# Side-chain requirements of a minibinder against YolD

The site on YolD from Schleiferilactobacillus posed a problem of mixed chemistry. Much of it consisted of loops, where aromatic and aliphatic side chains lay among charges of both signs and exposed backbone groups. A binder had to cover the nonpolar patches while finding partners for the polar groups beside them. All structures and outcomes described here were computed, and no judgement of interface quality was checked by experiment.

Target sequence: MNMAKSQDLQEISALLDRSLANEAPVKIKTIDHRTLGGIVTGFENGTVKPYFERRTVFLNTQKGMKRIKQYSIQQVLAQ

Starting sequence of the 78-residue helical binder: MSFEEESEEFKRALARGAENEENGALGRAFFAEAERRFRRLIRAARGDPEYRREARPLLRRVRAYDPAAYEELRRRLQ

In silico complex, binder last:
Amino acid sequence: MNMAKSQDLQEISALLDRSLANEAPVKIKTIDHRTLGGIVTGFENGTVKPYFERRTVFLNTQKGMKRIKQYSIQQVLAQ
Amino acid sequence: MSFEEESEEFKRALARGAENEENGALGRAFFAEAERRFRRLIRAARGDPEYRREARPLLRRVRAYDPAAYEELRRRLQ
């Protein structure tokens, strides 16, 4: 039962970094409650510096590659 | 509308804006809606330290796409 509040933005960033580094699957919940699962394959920096939450996350999912703005992520769970 | 309902509407609008960030007018419209919802959160949070604390993480997400809007809203939240 997932009753969690929004994760801290630094924690979200760290979990995404670990998914990339370890090729580890994650479940991503967006702030509007949609869920995507996959492995982070990279990031694209945003145009508004220096904020890390500006990044676009590349997530390899069963339905293909998805692009997610990091600032719209509510929670990241390691799988 | 309650703080919780306005918070959910803000989140929905922001997520829609994020999805359409490269689609100019549509993205801007969703971000504008998110900012309108946040102004309502500010009113609902007036005199309520708990709601003000809950609003700050939401406000930080505005900073990610529009630092000027963030600064304006931050001043109003104080």

Each mutant was compared with the template, the best design up to that point. Mutations always refer to the binder, and residues of YolD are marked as target residues.

## The contacts around target Y71 and I31

With E21D/R28E/R63Y, the modelled interface deteriorated sharply, and no reliable binding pose emerged. In the template, loop residue E21 had formed salt bridges with target R54 and K69 and a hydrogen bond with target Y71. R63 in helix 3 had paired with target E53, while R28 in helix 2 had no stable partner. Tyrosine could not replace the charge of R63, but the three mutations could not be judged separately.

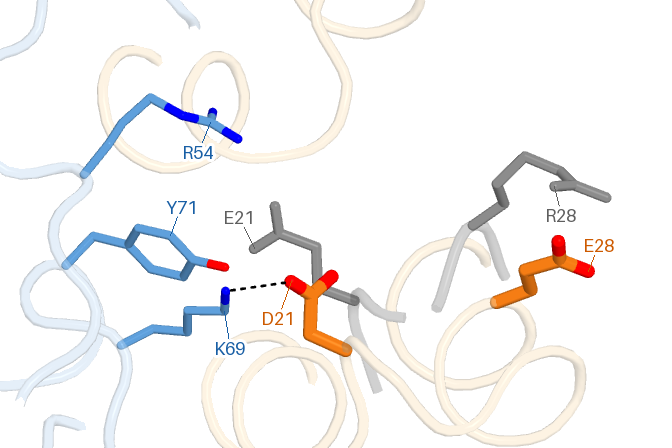
E21D and R28E near target R54, K69 and Y71, with old side chains in gray, new ones in orange and target residues in blue. Dashes in these pictures mark polar contacts in a single prediction; the text counts only contacts that most of the models share.

K11Q/L14F/R61E also made the modelled interface much worse, leaving the binder's position uncertain. K11 and L14 in helix 1 had rested against target I31, as had R61, which also hydrogen-bonded to the backbone of target Y71 and I73. Glutamate cannot donate hydrogen bonds to backbone carbonyls as arginine does, a possible reason for the decline.

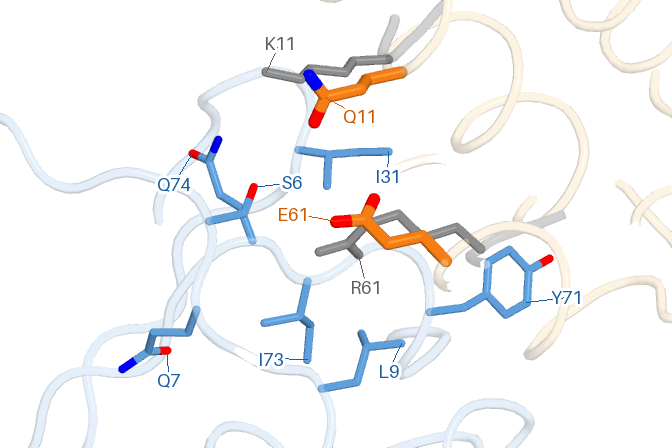
R61E and K11Q, overlaid on the template pose, near target L9, I31, Y71 and I73.

L14F/A15S/R60S caused a large deterioration, with no dependable pose. The original residues had lain against target I31, D32 and L9, respectively. Phenylalanine may have been too bulky beside the isoleucine, while serine at 60 offered little surface to cover the leucine.

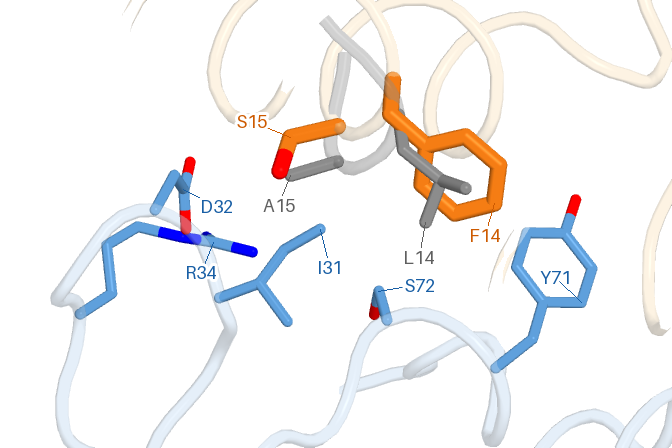
L14F and A15S near target I31, D32 and Y71.

For A18V/E19A/E21G, the modelled interface was again far poorer and the complex ill defined. A18 had fitted against target K69 and Y71, where a branched valine may have lacked room. The other mutations removed the acids that had paired with target R34 (from E19) and target R54 and K69 (from E21). Any relief of repulsion between E19 and target D32 evidently did not compensate.

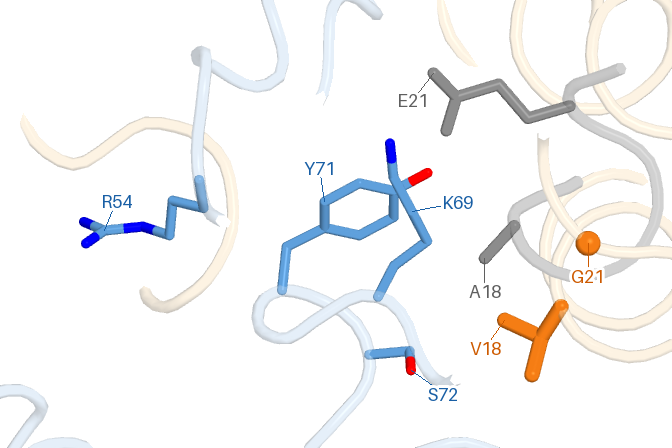
A18V and E21G near target R54, K69 and Y71.

K11Y/R63V/A64R degraded the modelled interface severely, and the binder could not be placed with confidence. A64 in helix 3 had sat against target E53 and Y71, its backbone hydrogen-bonded to target R54. Arginine probably crowded this close approach. The mutant also gave up the salt bridge from R63 to target E53 and replaced the flexible lysine beside target I31 with a ring.

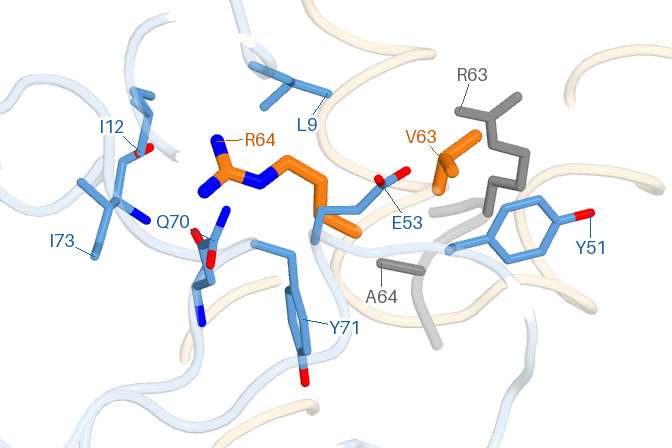
A64R and R63V, overlaid on the template pose, near target Y51, E53 and Y71.

E8N/R16W/E19Y led to a steep decline, with no convincing pose. Along helix 1, E8 had hydrogen-bonded to target H33, and R16 and E19 had formed salt bridges with target D32 and R34, respectively, though each also lay near a like charge. Two large aromatics may have suited this charged edge poorly, and asparagine may have fallen short of the histidine.

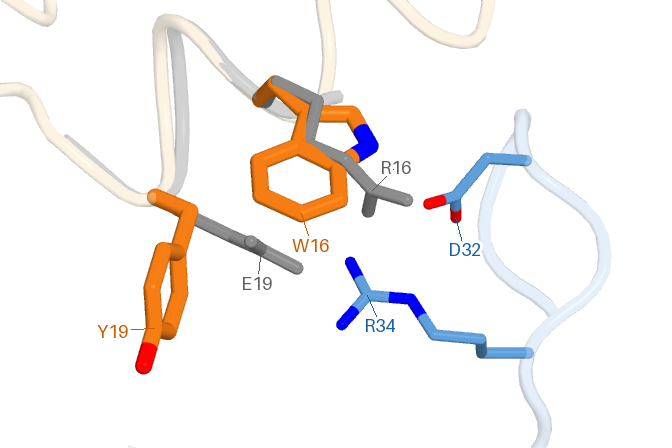
R16W and E19Y, overlaid on the template pose, near target D32 and R34.

## Helix 3 and the target's N-terminal segment

With P57N/R60Q/Y65F, the modelled interface improved, and this mutant became the template. P57 had made no lasting contact, whereas N57 lay against target S6 and hydrogen-bonded to its backbone. R60 had only packed against target L9; Q60 kept that contact and added hydrogen bonds to target D8 and the backbone of L9. The unchanged E54 also engaged target K5 and S6.

Neutral amides can both donate and accept hydrogen bonds, which plausibly suited this exposed stretch of chain. The gain came despite the loss of contacts between position 65 and target Y71, R61 and target I31, and E19 and target R34.

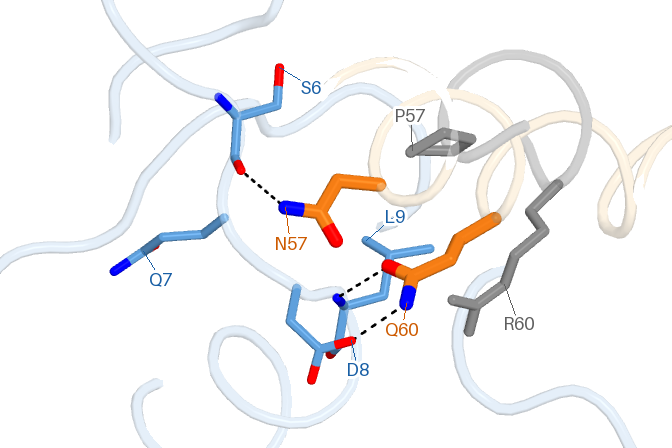
R60Q and P57N near target S6, Q7, D8 and L9.

L14F/E54L/Q60Y set the modelled interface far back and yielded no trustworthy pose. Leucine could not reproduce the hydrogen bonds from E54 to target S6, and tyrosine lacked the amide with which Q60 had engaged target D8 and L9. Phenylalanine at 14, beside target I31 and Y71, again accompanied a decline, although it was never tested alone.

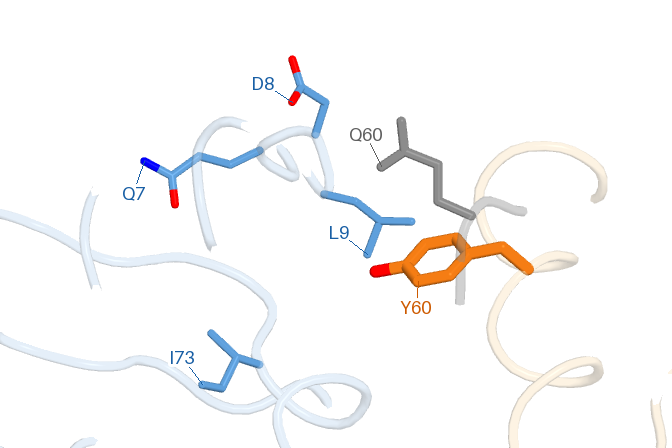
Q60Y near target Q7, D8 and L9.

F31L/N57F/Q60E produced a marked deterioration. In helix 2, F31 had packed against target Y71, which L31 only grazed. F57 lay against target D8 but lost the backbone hydrogen bond to target S6. E60 still touched target L9, yet formed neither of the glutamine's hydrogen bonds. Added packing by E21 and A64 apparently could not make up for these losses.

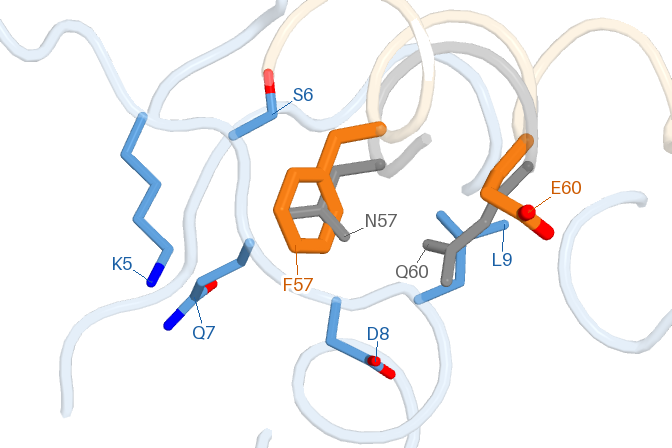
Q60E and N57F near target S6, D8 and L9.

The modelled interface likewise deteriorated greatly with F3Y/E22P/Q60E. E60 again kept only its packing on target L9, consistent with an acid being a poor partner for target D8. Proline removed the salt bridge from loop residue E22 to target K69, and Y3 lost a faint contact with target M3. In addition, E21 let go of target K69 and Y71, and E54 of the target S6 backbone.

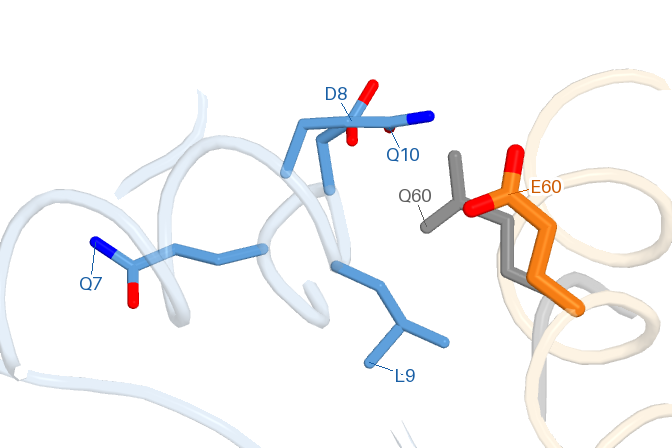
Q60E near target Q7, D8 and L9.

## The binder loop and the flanking helices

E21D/A25G/F38V improved the modelled interface and was carried forward. In the template, E21 had engaged target K69 and Y71 but no longer paired with target R54. D21 kept those interactions, packed against target K69 and restored the R54 salt bridge, while R63 gained packing on target E53. The shorter acid may have sat better between the two basic side chains.

Positions 25 and 38 in helix 2 made no regular target contact before or after, though they could have acted through the fold. E21D had also been part of the first mutant, so that decline probably reflected its companion mutations or the different template.

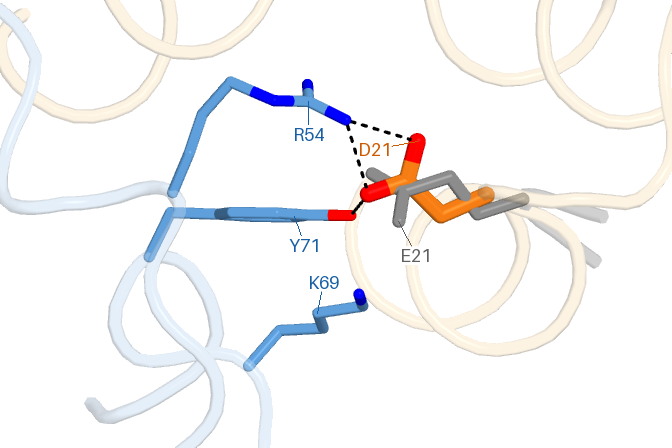
E21D near target R54, K69 and Y71.

With E4K/K11Q/A18K, the modelled interface worsened drastically and the pose became indeterminate. A18K put a long, positive side chain where alanine had fitted against target K69 and Y71, inviting both crowding and repulsion. K11Q altered a contact with target I31, whereas E4 had only brushed target M3.

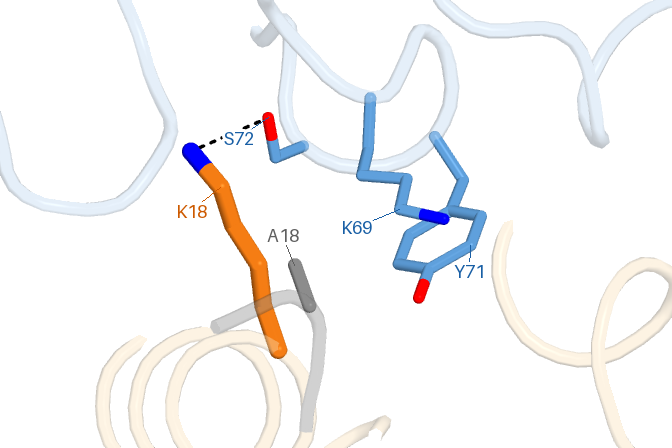
A18K near target K69, Y71 and S72.

Y51R/E54K/A64R brought a severe deterioration, with no settled pose. Binder Y51 had packed against target M3, E54 had hydrogen-bonded to target S6, and A64 had lain against target Y71. All three mutations added positive charge to helix 3, which faced target K5 and R54. Repulsion, lost hydrogen bonds and bulk at 64 were all plausible causes.

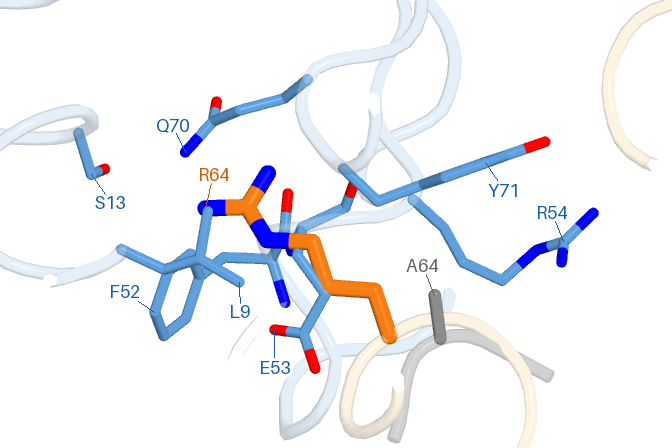
A64R, overlaid on the template pose, near target E53, R54 and Y71.

L14V/A15L/R63I left the modelled interface much weaker and the binder without a clear position. Valine shortened the side chain that had spanned target I31 and Y71, while leucine enlarged the one against target I31 and D32. Isoleucine, like tyrosine and valine earlier, could not maintain the salt bridge from position 63 to target E53.

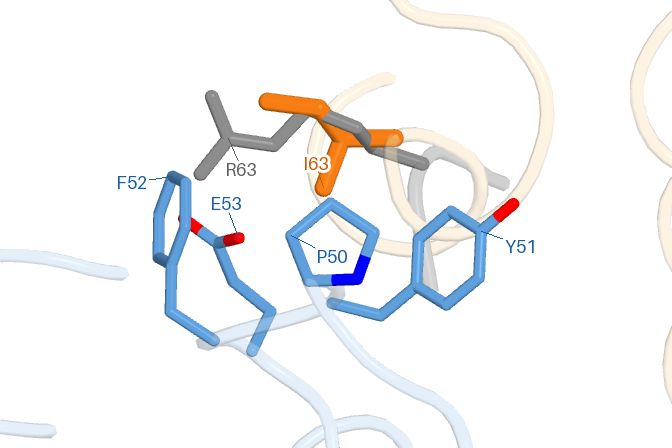
R63I near target P50, Y51 and E53.

A large deterioration also followed D21A/Q60L/F65Y, for which no pose was reliable. The mutant removed polar groups at two separate places: the carboxylate facing target R54, K69 and Y71, and the amide facing target D8 and L9. These losses seemed a likelier explanation than the return to tyrosine at 65, where phenylalanine had only skimmed target R54.

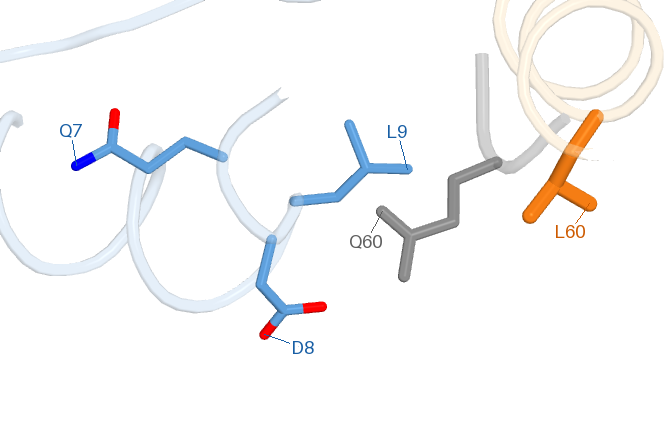
Q60L near target Q7, D8 and L9.

## The rim and the length of helix 3

A32R/Y51I/P67W gave a better modelled interface and became the template. R32 in helix 2, like the alanine before it, had no persistent contact, and I51 preserved the packing on target M3. In helix 4, P67 had rested on target Y51, whereas W67 scarcely reached target E53. R63 lost its packing on both of those target residues.

The clearest gain was at the unchanged E22, which now lay against target T47 and hydrogen-bonded to its side chain and backbone. This suggested an indirect adjustment, since the contacts of the mutated residues did not explain the improvement.

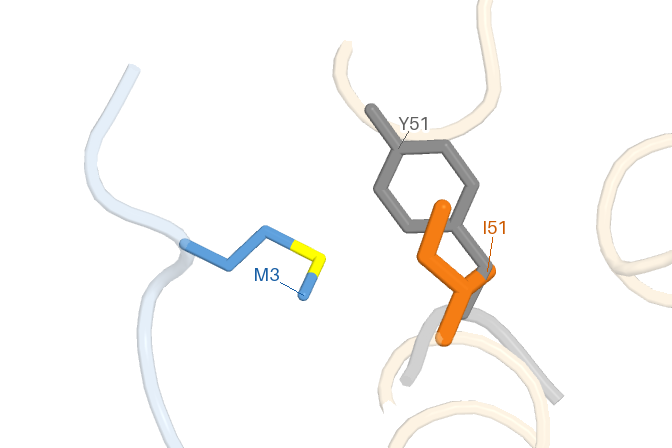
Y51I near target M3.

With N57K/L58E/A64V, the modelled interface deteriorated heavily and no credible pose remained. N57 had hydrogen-bonded to the backbone of target S6 and packed against S6 and Q7, an arrangement that the longer lysine may not have matched. L58 had only lightly touched target S6 and I31. Valine at 64, like arginine, may have been too large beside target E53 and Y71.

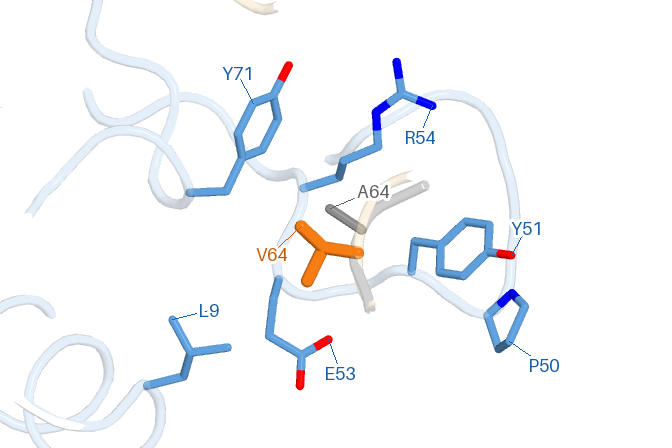
A64V near target E53, R54 and Y71.

K11L/E54F/N57A resulted in a far poorer modelled interface, again without a defined pose. Both side chains that had hydrogen-bonded to target S6 became nonpolar, which probably left that segment without an anchor. The effect of leucine beside target I31 could not be separated from this loss.

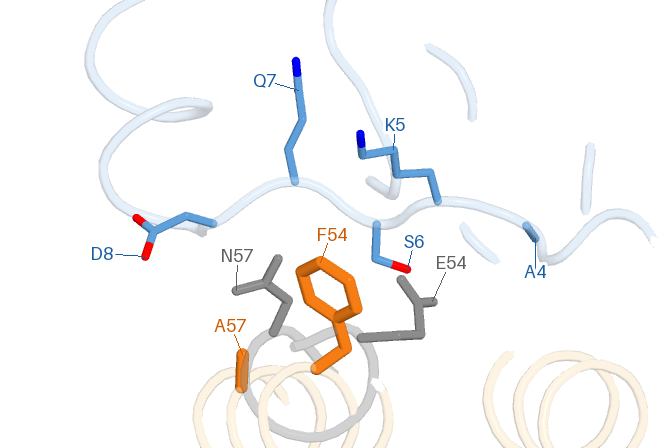
E54F and N57A, overlaid on the template pose, near target K5, S6 and Q7.

E22D/N57F/Q60S worsened the modelled interface substantially. D22 lost the contacts with target T47 and V48 and only grazed target K69, so a shorter acid seemed not to suit this position as it had position 21. S60 hardly reached target L9. F57 packed against target S6, I31 and Q74, but the hydrogen bonds to S6 from both 57 and E54 disappeared. Broader packing, even with added contacts from R61 and R63, apparently did not replace the polar network.

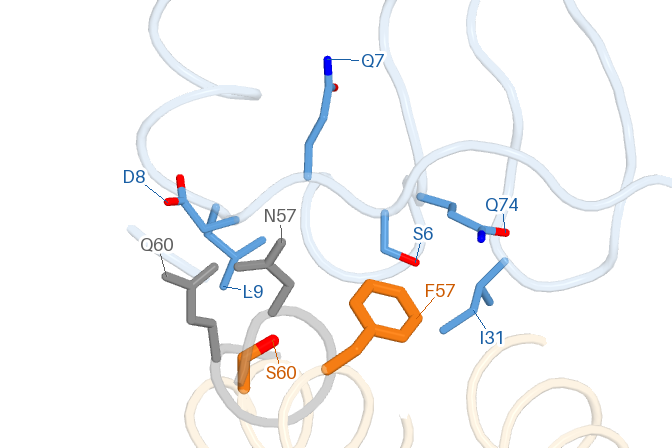
N57F and Q60S near target S6, D8, L9, I31 and Q74.

## The complete interface

The best design combined P57N/R60Q/Y65F, E21D/A25G/F38V and A32R/Y51I/P67W. Its interface was predicted with confidence and was far better than that of the starting design.

Final sequence: MSFEEESEEFKRALARGAENDENGGLGRAFFREAERRVRRLIRAARGDPEIRREARNLLQRVRAFDWAAYEELRRRLQ

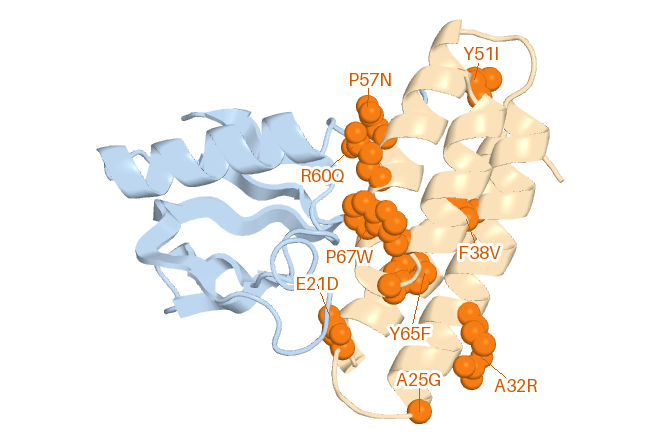
The final complex, with the target in pale blue, the binder in pale orange and side chains that differ from the start as orange spheres.

Because mutations were always made in groups, the preferences at single positions remained inferences. The predictions favored a nonpolar centre, with binder L14, A18, F31 and A64 around target Y71, and K11 and L14 against target I31. Small side chains at 15, 18 and 64 appeared to allow this close approach.

Polar contacts flanked the centre. On one side, the models favored acids in the binder loop: aspartate at 21 for target R54, K69 and Y71, and the longer glutamate at 22 for target T47. On the other, they favored hydrogen-bonding side chains along helix 3: E54 and N57 for target S6, Q60 for target D8 and L9, and R61 for the backbone of target Q7 and I73. At the edges, E8 hydrogen-bonded to target H33, and F3 and I51 covered target M3.

The predictions argued against added bulk at 14, 15, 18 and 64, a positive charge beside target K69, and an acid beside target D8. Replacing R63 also accompanied declines, although it was not among the main contacts of the final model. Above all, they favored keeping the polar side chains at 21, 54, 57 and 60 over exchanging them for nonpolar ones.